Designing a nanobody against Death on curing protein

The target is Death on curing protein from Clostridiaceae: MKMISLEVLMYIHNQTISKHGGKEGVNNMSLIESALETPFLTFAGEDLNKTIEDKISALTYSLINNHGFRDGNKRVGTIVMGVLCKMNKINLKFSQAELIEFGLNVANGSFSKDDIKQWILSHSI

The starting nanobody, numbered sequentially rather than by an antibody scheme: QLQLVESGGGLVQAGGSMRLSCAASRNIDNLYVGWHRQAPGKQRELVAKIIIKAASYADSVKGRFTISRDNTKNTVYLQMNSLKVEDTAVYYCAAGKSSLDWAYWGQGTQVTVSS

A model of the two together, with the target as the first chain:
């Protein structure tokens, strides 16, 4: 799986705050680092997140819900989801309204990791 | 091809309840499904939609209507409570890969709310 670095993630966050406003900075760097490692966690020698879609879903969920940044966690998580799909040859088609609704459903607890995966599959072309 | 068939409409007194069903001819788990209504002389309006398990509602029906799905039956439901005369309309089930492009439509079911 092709993955973004912490440096690229911090760049995405900086651009999000610059463009859309909100408080700069990090609440807890360990939560951000943990989110980047979550896709690759194993148990008993097996990947907990088996497919590329599973891995992207785990990262997206963690970025939005761990609250590692002071502001912009939802927006960062949805942008990263789109970037990773493109990097891994998953072609998504969706409207801006559909993406906003997706981010809200993840943030308010309506969508689990499995629901994020289903959303990616539902919007793949 | 996807076919959608609505059922459950009819006559009901104001304050009453009714459940509409939308049966799909194949799996619709990955589609947006919406209930639309068209009252006489008015434009068709979306009243409820669901994607996966996330539902949303028009303000006029919020708190009174509930959309749900049973994926084992390829069926989507609209539970309508506290019905008002203003809810009188033909109700259509629609589905598509986008909430902005409803590619498949049922034929509609009449709901009439009498005072």
């Amino acid at each position: 799986m092709k993955m973004i670095s912490l440096e690229v993630l911090m760049y995405i966050h900086n651009q999000t705050i610059s463009k859309h406003g909100g408080k700069e900075g990090v609440n807890n760097m360990s939560l951000i680092e943990s989110a980047l490692e979550t896709p690759f966690l194993t148990f008993a020698g097996e990947d907990l997140n088996k497919t590329i879609e599973d891995k992207i879903s785990a990262l997206t969920y963690s970025l939005i819900n761990n609250h590692g940044f002071r502001d912009g966690n939802k927006r960062v998580g949805t942008i990263v989801m789109g970037v990773l799909c493109k990097m891994n040859k998953i072609n998504l088609k969706f409207s801006q309204a559909e993406l906003i609704e997706f981010g809200l459903n993840v943030a308010n607890g309506s969508f689990s990791k499995d629901d994020i995966k289903q959303w990616i599959l539902s919007h793949s072309i | 091809q996807l076919q959608l068939v609505e059922s459950g409409g009819g006559l009901v007194q104001a304050g009453g309840s009714m459940r509409l069903s939308c049966a799909a001819s194949r799996n619709i788990d990955n589609l947006y499904v919406g209930w639309h209504r068209q009252a006489p002389g008015k434009q068709r309006e979306l009243v409820a939609k669901i994607i996966i398990k996330a539902a949303s509602y028009a303000d006029s029906v919020k708190g009174r209507f509930t959309i749900s799905r049973d994926n084992t039956k390829n069926t989507v439901y609209l539970q309508m409570n506290s019905l008002k005369v203003e809810d009188t309309a033909v109700y259509y089930c629609a589905a598509g890969k986008s909430s902005l492009d409803w590619a498949y439509w049922g034929q509609g079911t009449q709901v009439t709310v009498s005072s």

All structures and outcomes here are computed predictions, and none has been checked in the laboratory.

The first design makes the nanobody replacements N30T+I52T. N30, in CDR1, hydrogen-bonds to target Q118 and S122, while I52, in CDR2, rests against target F111, Q118 and W119. The result is expected to be a much weaker binder than the starting sequence, which remains the reference. No reliable binding arrangement emerges. Threonine may be too small and polar for the aromatic surface that isoleucine covers.

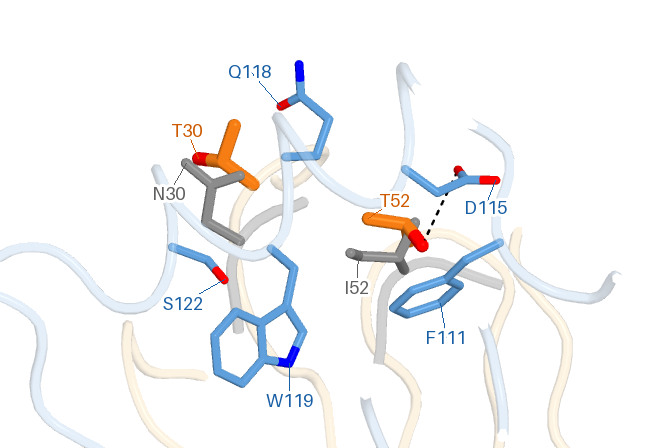
N30T+I52T near target F111, Q118, W119 and S122, with old side chains gray, new ones orange and target residues blue. Only one of the repeated predictions is pictured each time, with dashes for its possible hydrogen bonds; the description keeps to bonds found in a majority of the models.

N30F+K97R changes the same asparagine along with CDR3 residue K97, which hydrogen-bonds to the backbone of target S124. A much weaker binder is expected. Both new side chains are bulkier, but the complex is too uncertain to show whether either causes crowding.

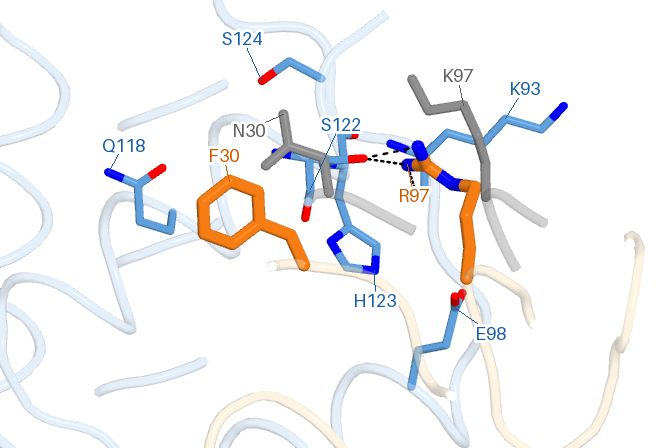
N30F+K97R with target Q118, S122, H123 and S124.

In I51W+S99Y, the outgoing I51 only grazes target F111, whereas S99 hydrogen-bonds to target E98 through both backbone and side chain. This design is also expected to bind far more weakly, and it finds no dependable placement. A close polar contact made by serine may leave little room for a ring.

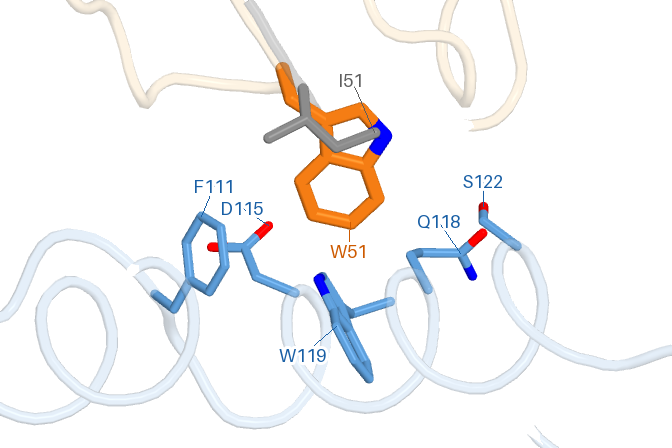
I51W beside target F111, W119 and S122.

I51L+I52R alters neighbors, one at the edge of target F111 and the other seated on target F111, Q118 and W119. Expected binding falls sharply, with no trustworthy pose. Putting a charge against a largely nonpolar patch is a plausible cause.

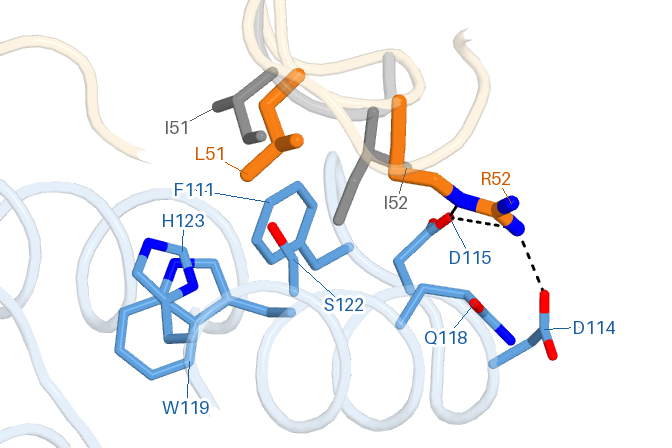
I51L+I52R among target F111, D115, Q118 and W119.

N30T+I51W replaces the asparagine bonded to target Q118 and S122 and the isoleucine skimming target F111. The pair is expected to give a much weaker binder, and its position on the target is unresolved. Keeping binder I52 and S99 is evidently not enough to preserve the modelled complex.

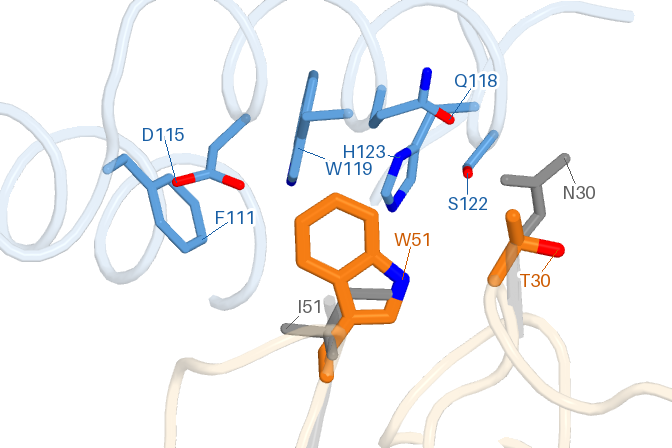
N30T+I51W with target F111, Q118, W119 and S122.

D29R+L100E changes two lightly engaged residues: D29 brushes target Q118, and L100 brushes target S95 and E98. This design is expected to be a stronger binder and becomes the reference, so both replacements carry forward. E100 now hydrogen-bonds to target S95, while R29 makes only glancing contact with target Q118 and S122. A carboxylate can accept a hydrogen bond where the leucine side chain cannot, which may explain the gain, although R29 could contribute.

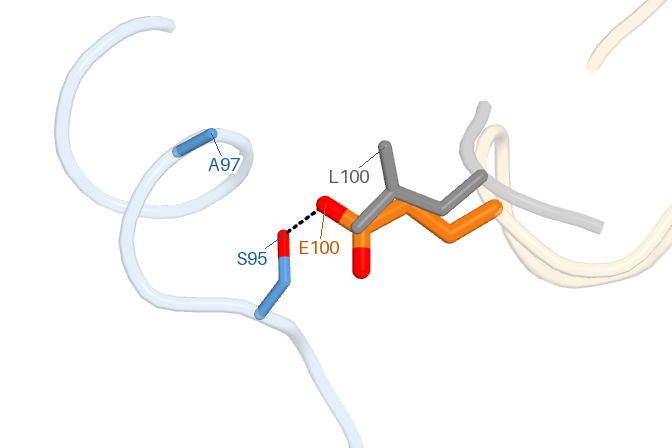
L100E next to target S95 and A97.

Next comes I52F+K97H. In the reference, I52 lies against target F111, D115, Q118 and W119, and K97 bonds to the backbone of target S124. The expectation is a far weaker binder, with no settled pose. Phenylalanine keeps position 52 nonpolar, so shape may matter there too, or the shorter histidine may fail to reach the target backbone.

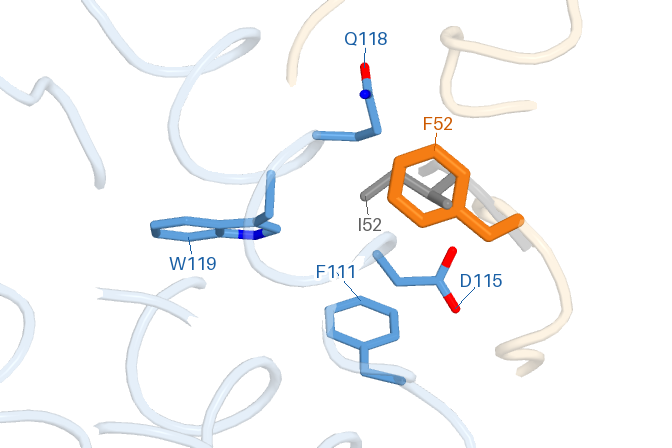
I52F with target F111, D115, Q118 and W119.

S98R+E100Y exchanges two hydrogen-bonding CDR3 residues: S98 pairs with target E98, and E100 with target S95. It is expected to be a much weaker binder. Both bonds disappear, as does the one from binder N30 to target Q118. R98 lies against target K93, bringing positive charges together, and Y100 hardly engages the target. Repulsion and lost hydrogen bonds probably both contribute.

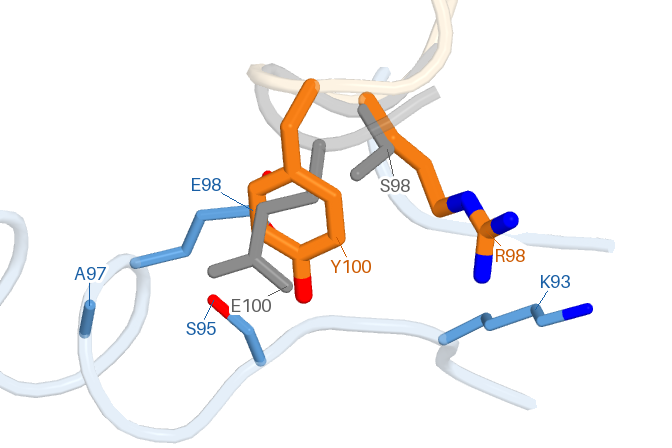
S98R+E100Y near target K93, S95, A97 and E98.

N30E+K53T replaces the partner of target Q118 and S122, together with a lysine that forms a salt bridge to target D115. Much weaker binding is expected. The nanobody adopts a different pose, with E30 against target M29 and near the like charge of target E33, and T53 against target E7. Losing the original polar contacts may leave too little to hold it in place.

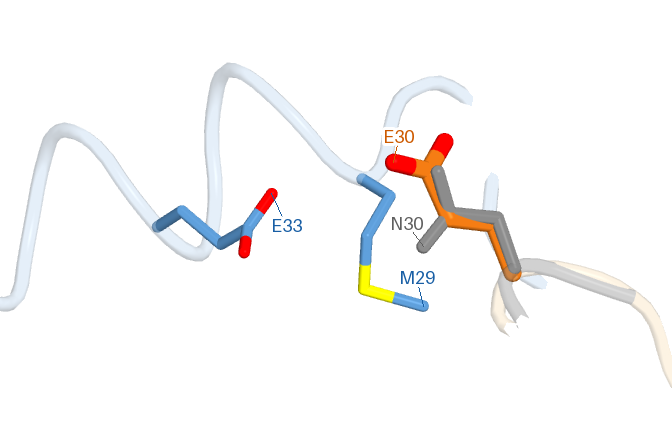
N30E near target M29 and E33, with the old binder laid onto the new pose.

In R29S+K49N, the original arginine lightly touches target Q118 and S122, and the lysine forms a salt bridge with target E101. This design is expected to be a weaker binder. S29 still grazes target Q118, but N49 has no lasting target contact. The likelier cost is the salt bridge, which a short, neutral side chain cannot supply.

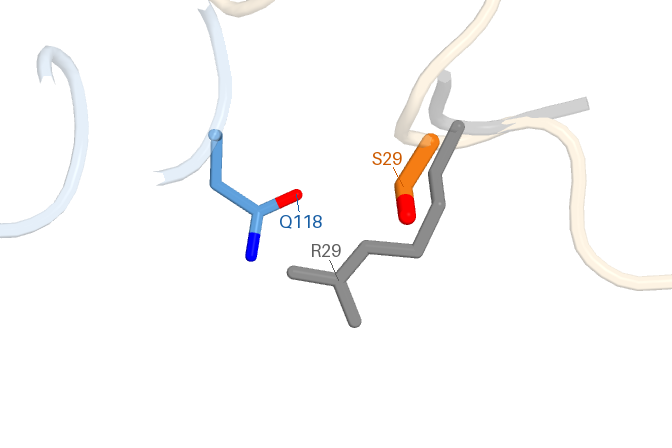
R29S beside target Q118.

N30L+K53H again changes the residue bonded to target Q118 and S122 and the one paired with target D115. Expected binding is about the same, and the reference stands. L30 nestles against target Q118, L121 and S122, keeping the backbone hydrogen bond to S122. H53 contacts target F111 and hydrogen-bonds to target D115 and the S110 backbone, while binder R29 gains a bond to target Q118. These contacts may roughly offset those given up.

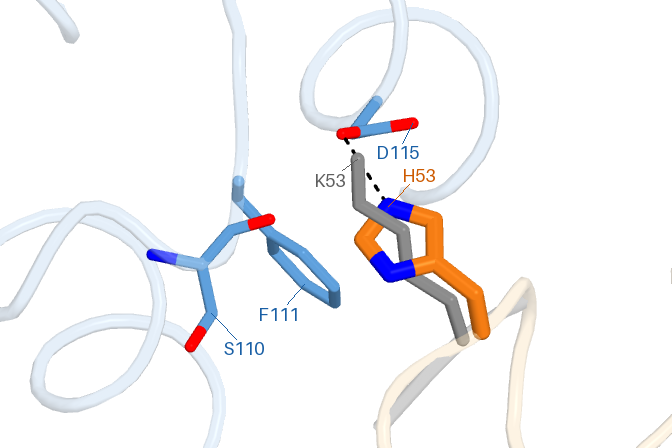
K53H with target S110, F111 and D115.

N30L+A55G pairs that same replacement beside target Q118 and S122 with one at A55, which has no steady contact with the target. A stronger binder is expected, and both replacements enter the reference. L30 lies against target L121 and S122 and retains the backbone bond, so leucine probably supplies useful nonpolar packing. G55 has no steady contact either, and the contacts cannot explain any part it plays. Since L30 brings no net gain alongside H53, the credit stays with the pair.

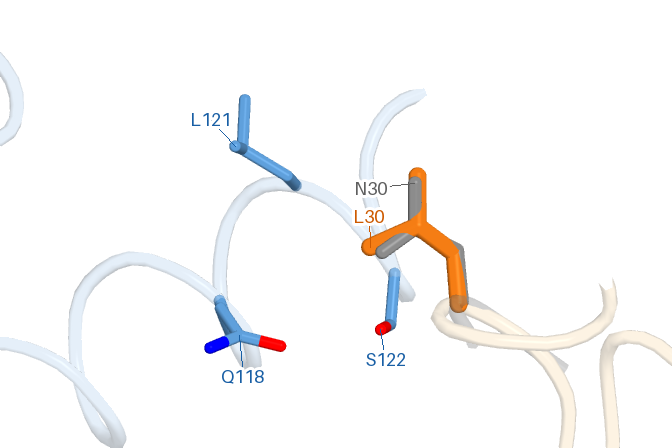
N30L with target Q118, L121 and S122.

Y32G+E100R replaces a tyrosine that rests on target E98 and H123 and hydrogen-bonds to the latter, plus the glutamate bonded to target S95. The design is expected to be a far weaker binder and cannot be placed reliably. Glycine removes the whole ring while arginine reverses a charge, and either could undermine the interface.

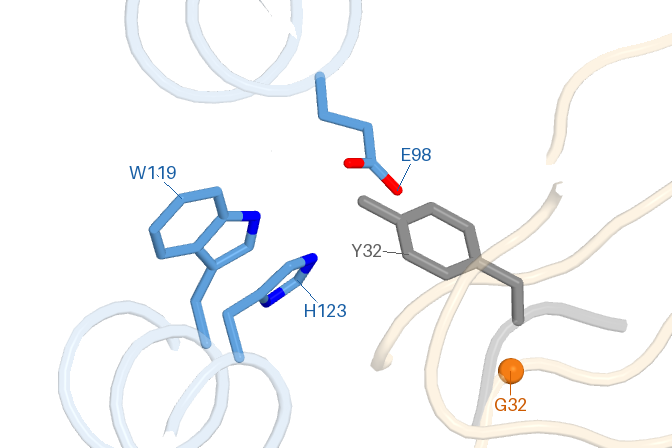
Y32G near target E98, W119 and H123.

L30R+S99R changes the leucine against target L121 and S122 and the serine bonded to target E98. Predicted binding drops steeply, and no credible pose remains. Arginine might seem a natural partner for target E98, but it may not fit where serine does. It may also suit the nonpolar target L121 poorly.

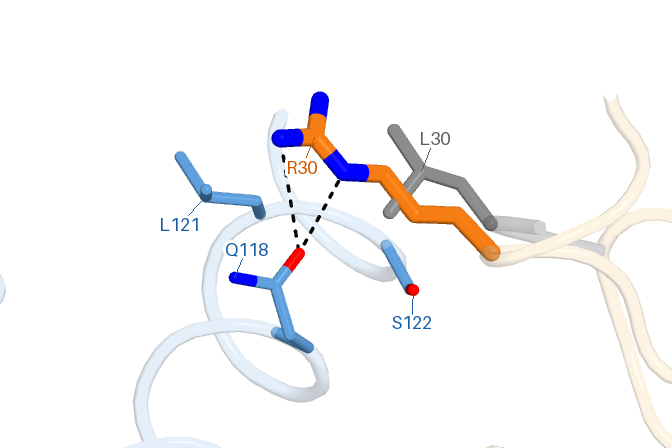
L30R beside target Q118, L121 and S122.

L30H+I52E alters two packing residues, one on target L121 and S122, the other on the patch around target F111 and W119. The expected result is a much weaker binder whose placement is uncertain. Glutamate would bring a negative charge to aromatic rings and close to target D115, a likely mismatch.

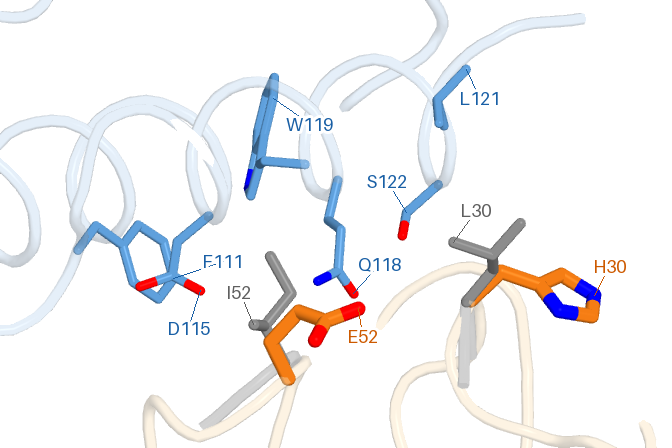
L30H+I52E laid onto the earlier design's pose, with target F111, D115, W119 and L121.

In I28V+L30F, the outgoing I28 has no persistent target contact, while L30 meets target L121 and S122. This is expected to be a weaker binder. F30 keeps those contacts, including the backbone bond, and adds target Q118, while V28 remains unengaged. The contacts do not explain the decline.

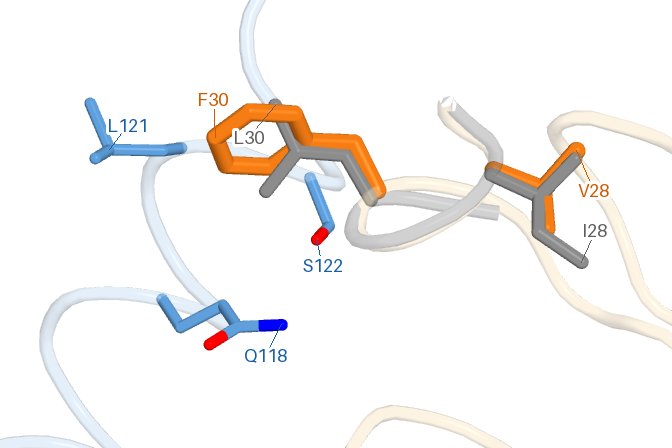
I28V+L30F with target Q118, L121 and S122.

R29D+L30F restores the starting aspartate where R29 skims target Q118, and again replaces the leucine on target L121 and S122. Weaker binding is expected. D29 makes a backbone hydrogen bond to target Q118, but F30, now against target Q118 and S122, loses the L121 contact and its backbone bond. Taken with the previous design, this suggests that phenylalanine fits less well than leucine.

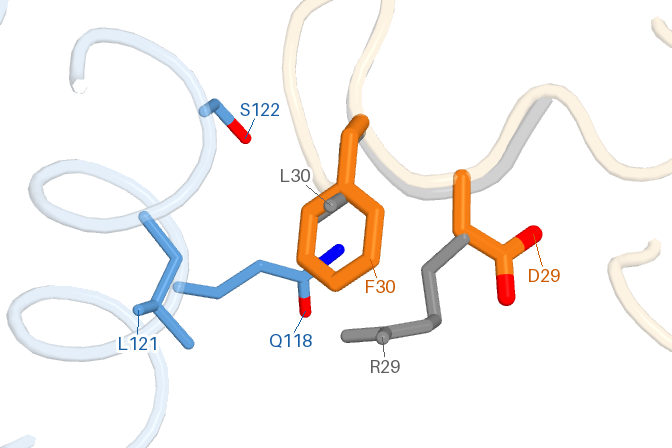
R29D+L30F near target Q118, L121 and S122.

K49R+S98H changes the lysine paired with target E101 and the serine bonded to target E98. The design is expected to bind more weakly than the reference. R49 preserves the salt bridge, but H98 leans on target K93 instead of bonding to E98, and binder E100 loses its bond to target S95. The disturbed CDR3 contacts are the more probable cause.

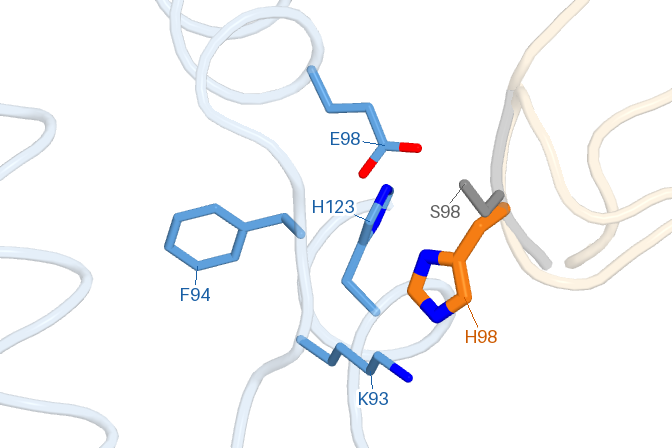
S98H among target K93, F94, E98 and H123.

L30H+I51L replaces the leucine on target L121 and S122 and an isoleucine that lightly touches target F111, W119 and S122. A weaker binder is expected. H30 keeps the packing and backbone bond and adds a hydrogen bond to target Q118, while L51 stays marginal. These contacts offer no clear reason for the loss, and they show that an extra hydrogen bond need not improve a design.

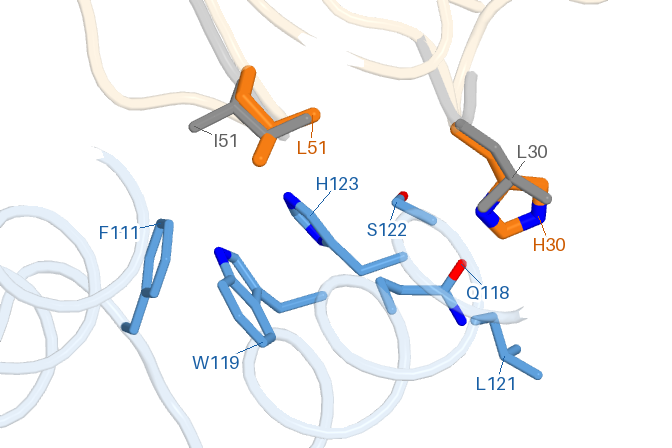
L30H+I51L with target F111, Q118, W119, L121 and S122.

The best design overall carries D29R+N30L+A55G+L100E. It is expected to be a much stronger binder than the starting nanobody, and its interface is modelled with confidence.

Its sequence is: QLQLVESGGGLVQAGGSMRLSCAASRNIRLLYVGWHRQAPGKQRELVAKIIIKAGSYADSVKGRFTISRDNTKNTVYLQMNSLKVEDTAVYYCAAGKSSEDWAYWGQGTQVTVSS

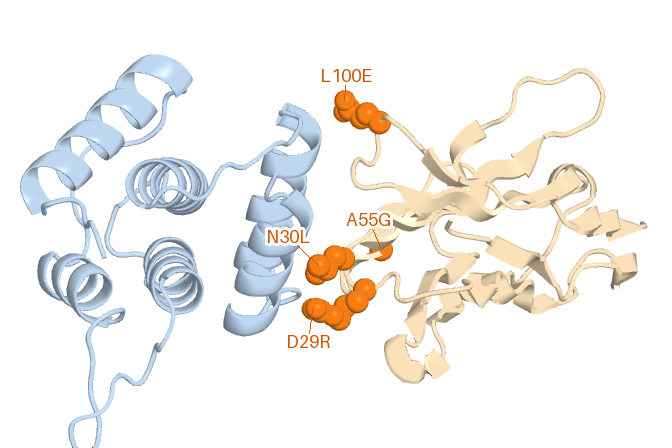
The final complex, with the target pale blue, the binder pale orange and side chains that differ from the start as orange spheres.

Against this target, the predictions favor medium-sized aliphatic side chains at two binder positions: I52 on target F111, D115, Q118 and W119, and L30 on target L121 and S122. Binder A54 adds a small contact with target F111, and the ring of binder Y32 spans target E98 and H123. Around this packing, they favor positive K49 and K53 facing target E101 and D115, though a hydrogen-bonding histidine appears tolerable at 53. In CDR3 they favor small hydroxyl side chains at 98 and 99 for target E98, and a hydrogen-bond acceptor at 100 for target S95. Binder R29 and G55 accompany the gains without a clear contact role.

The predictions disfavor polar, charged or aromatic replacements at binder position 52, rings or charges at 30, bulky residues at 98 and 99, tryptophan at 51, and removal of the Y32 ring or the charge at 49. Because every design changes two residues together, each of these single-position preferences remains an inference.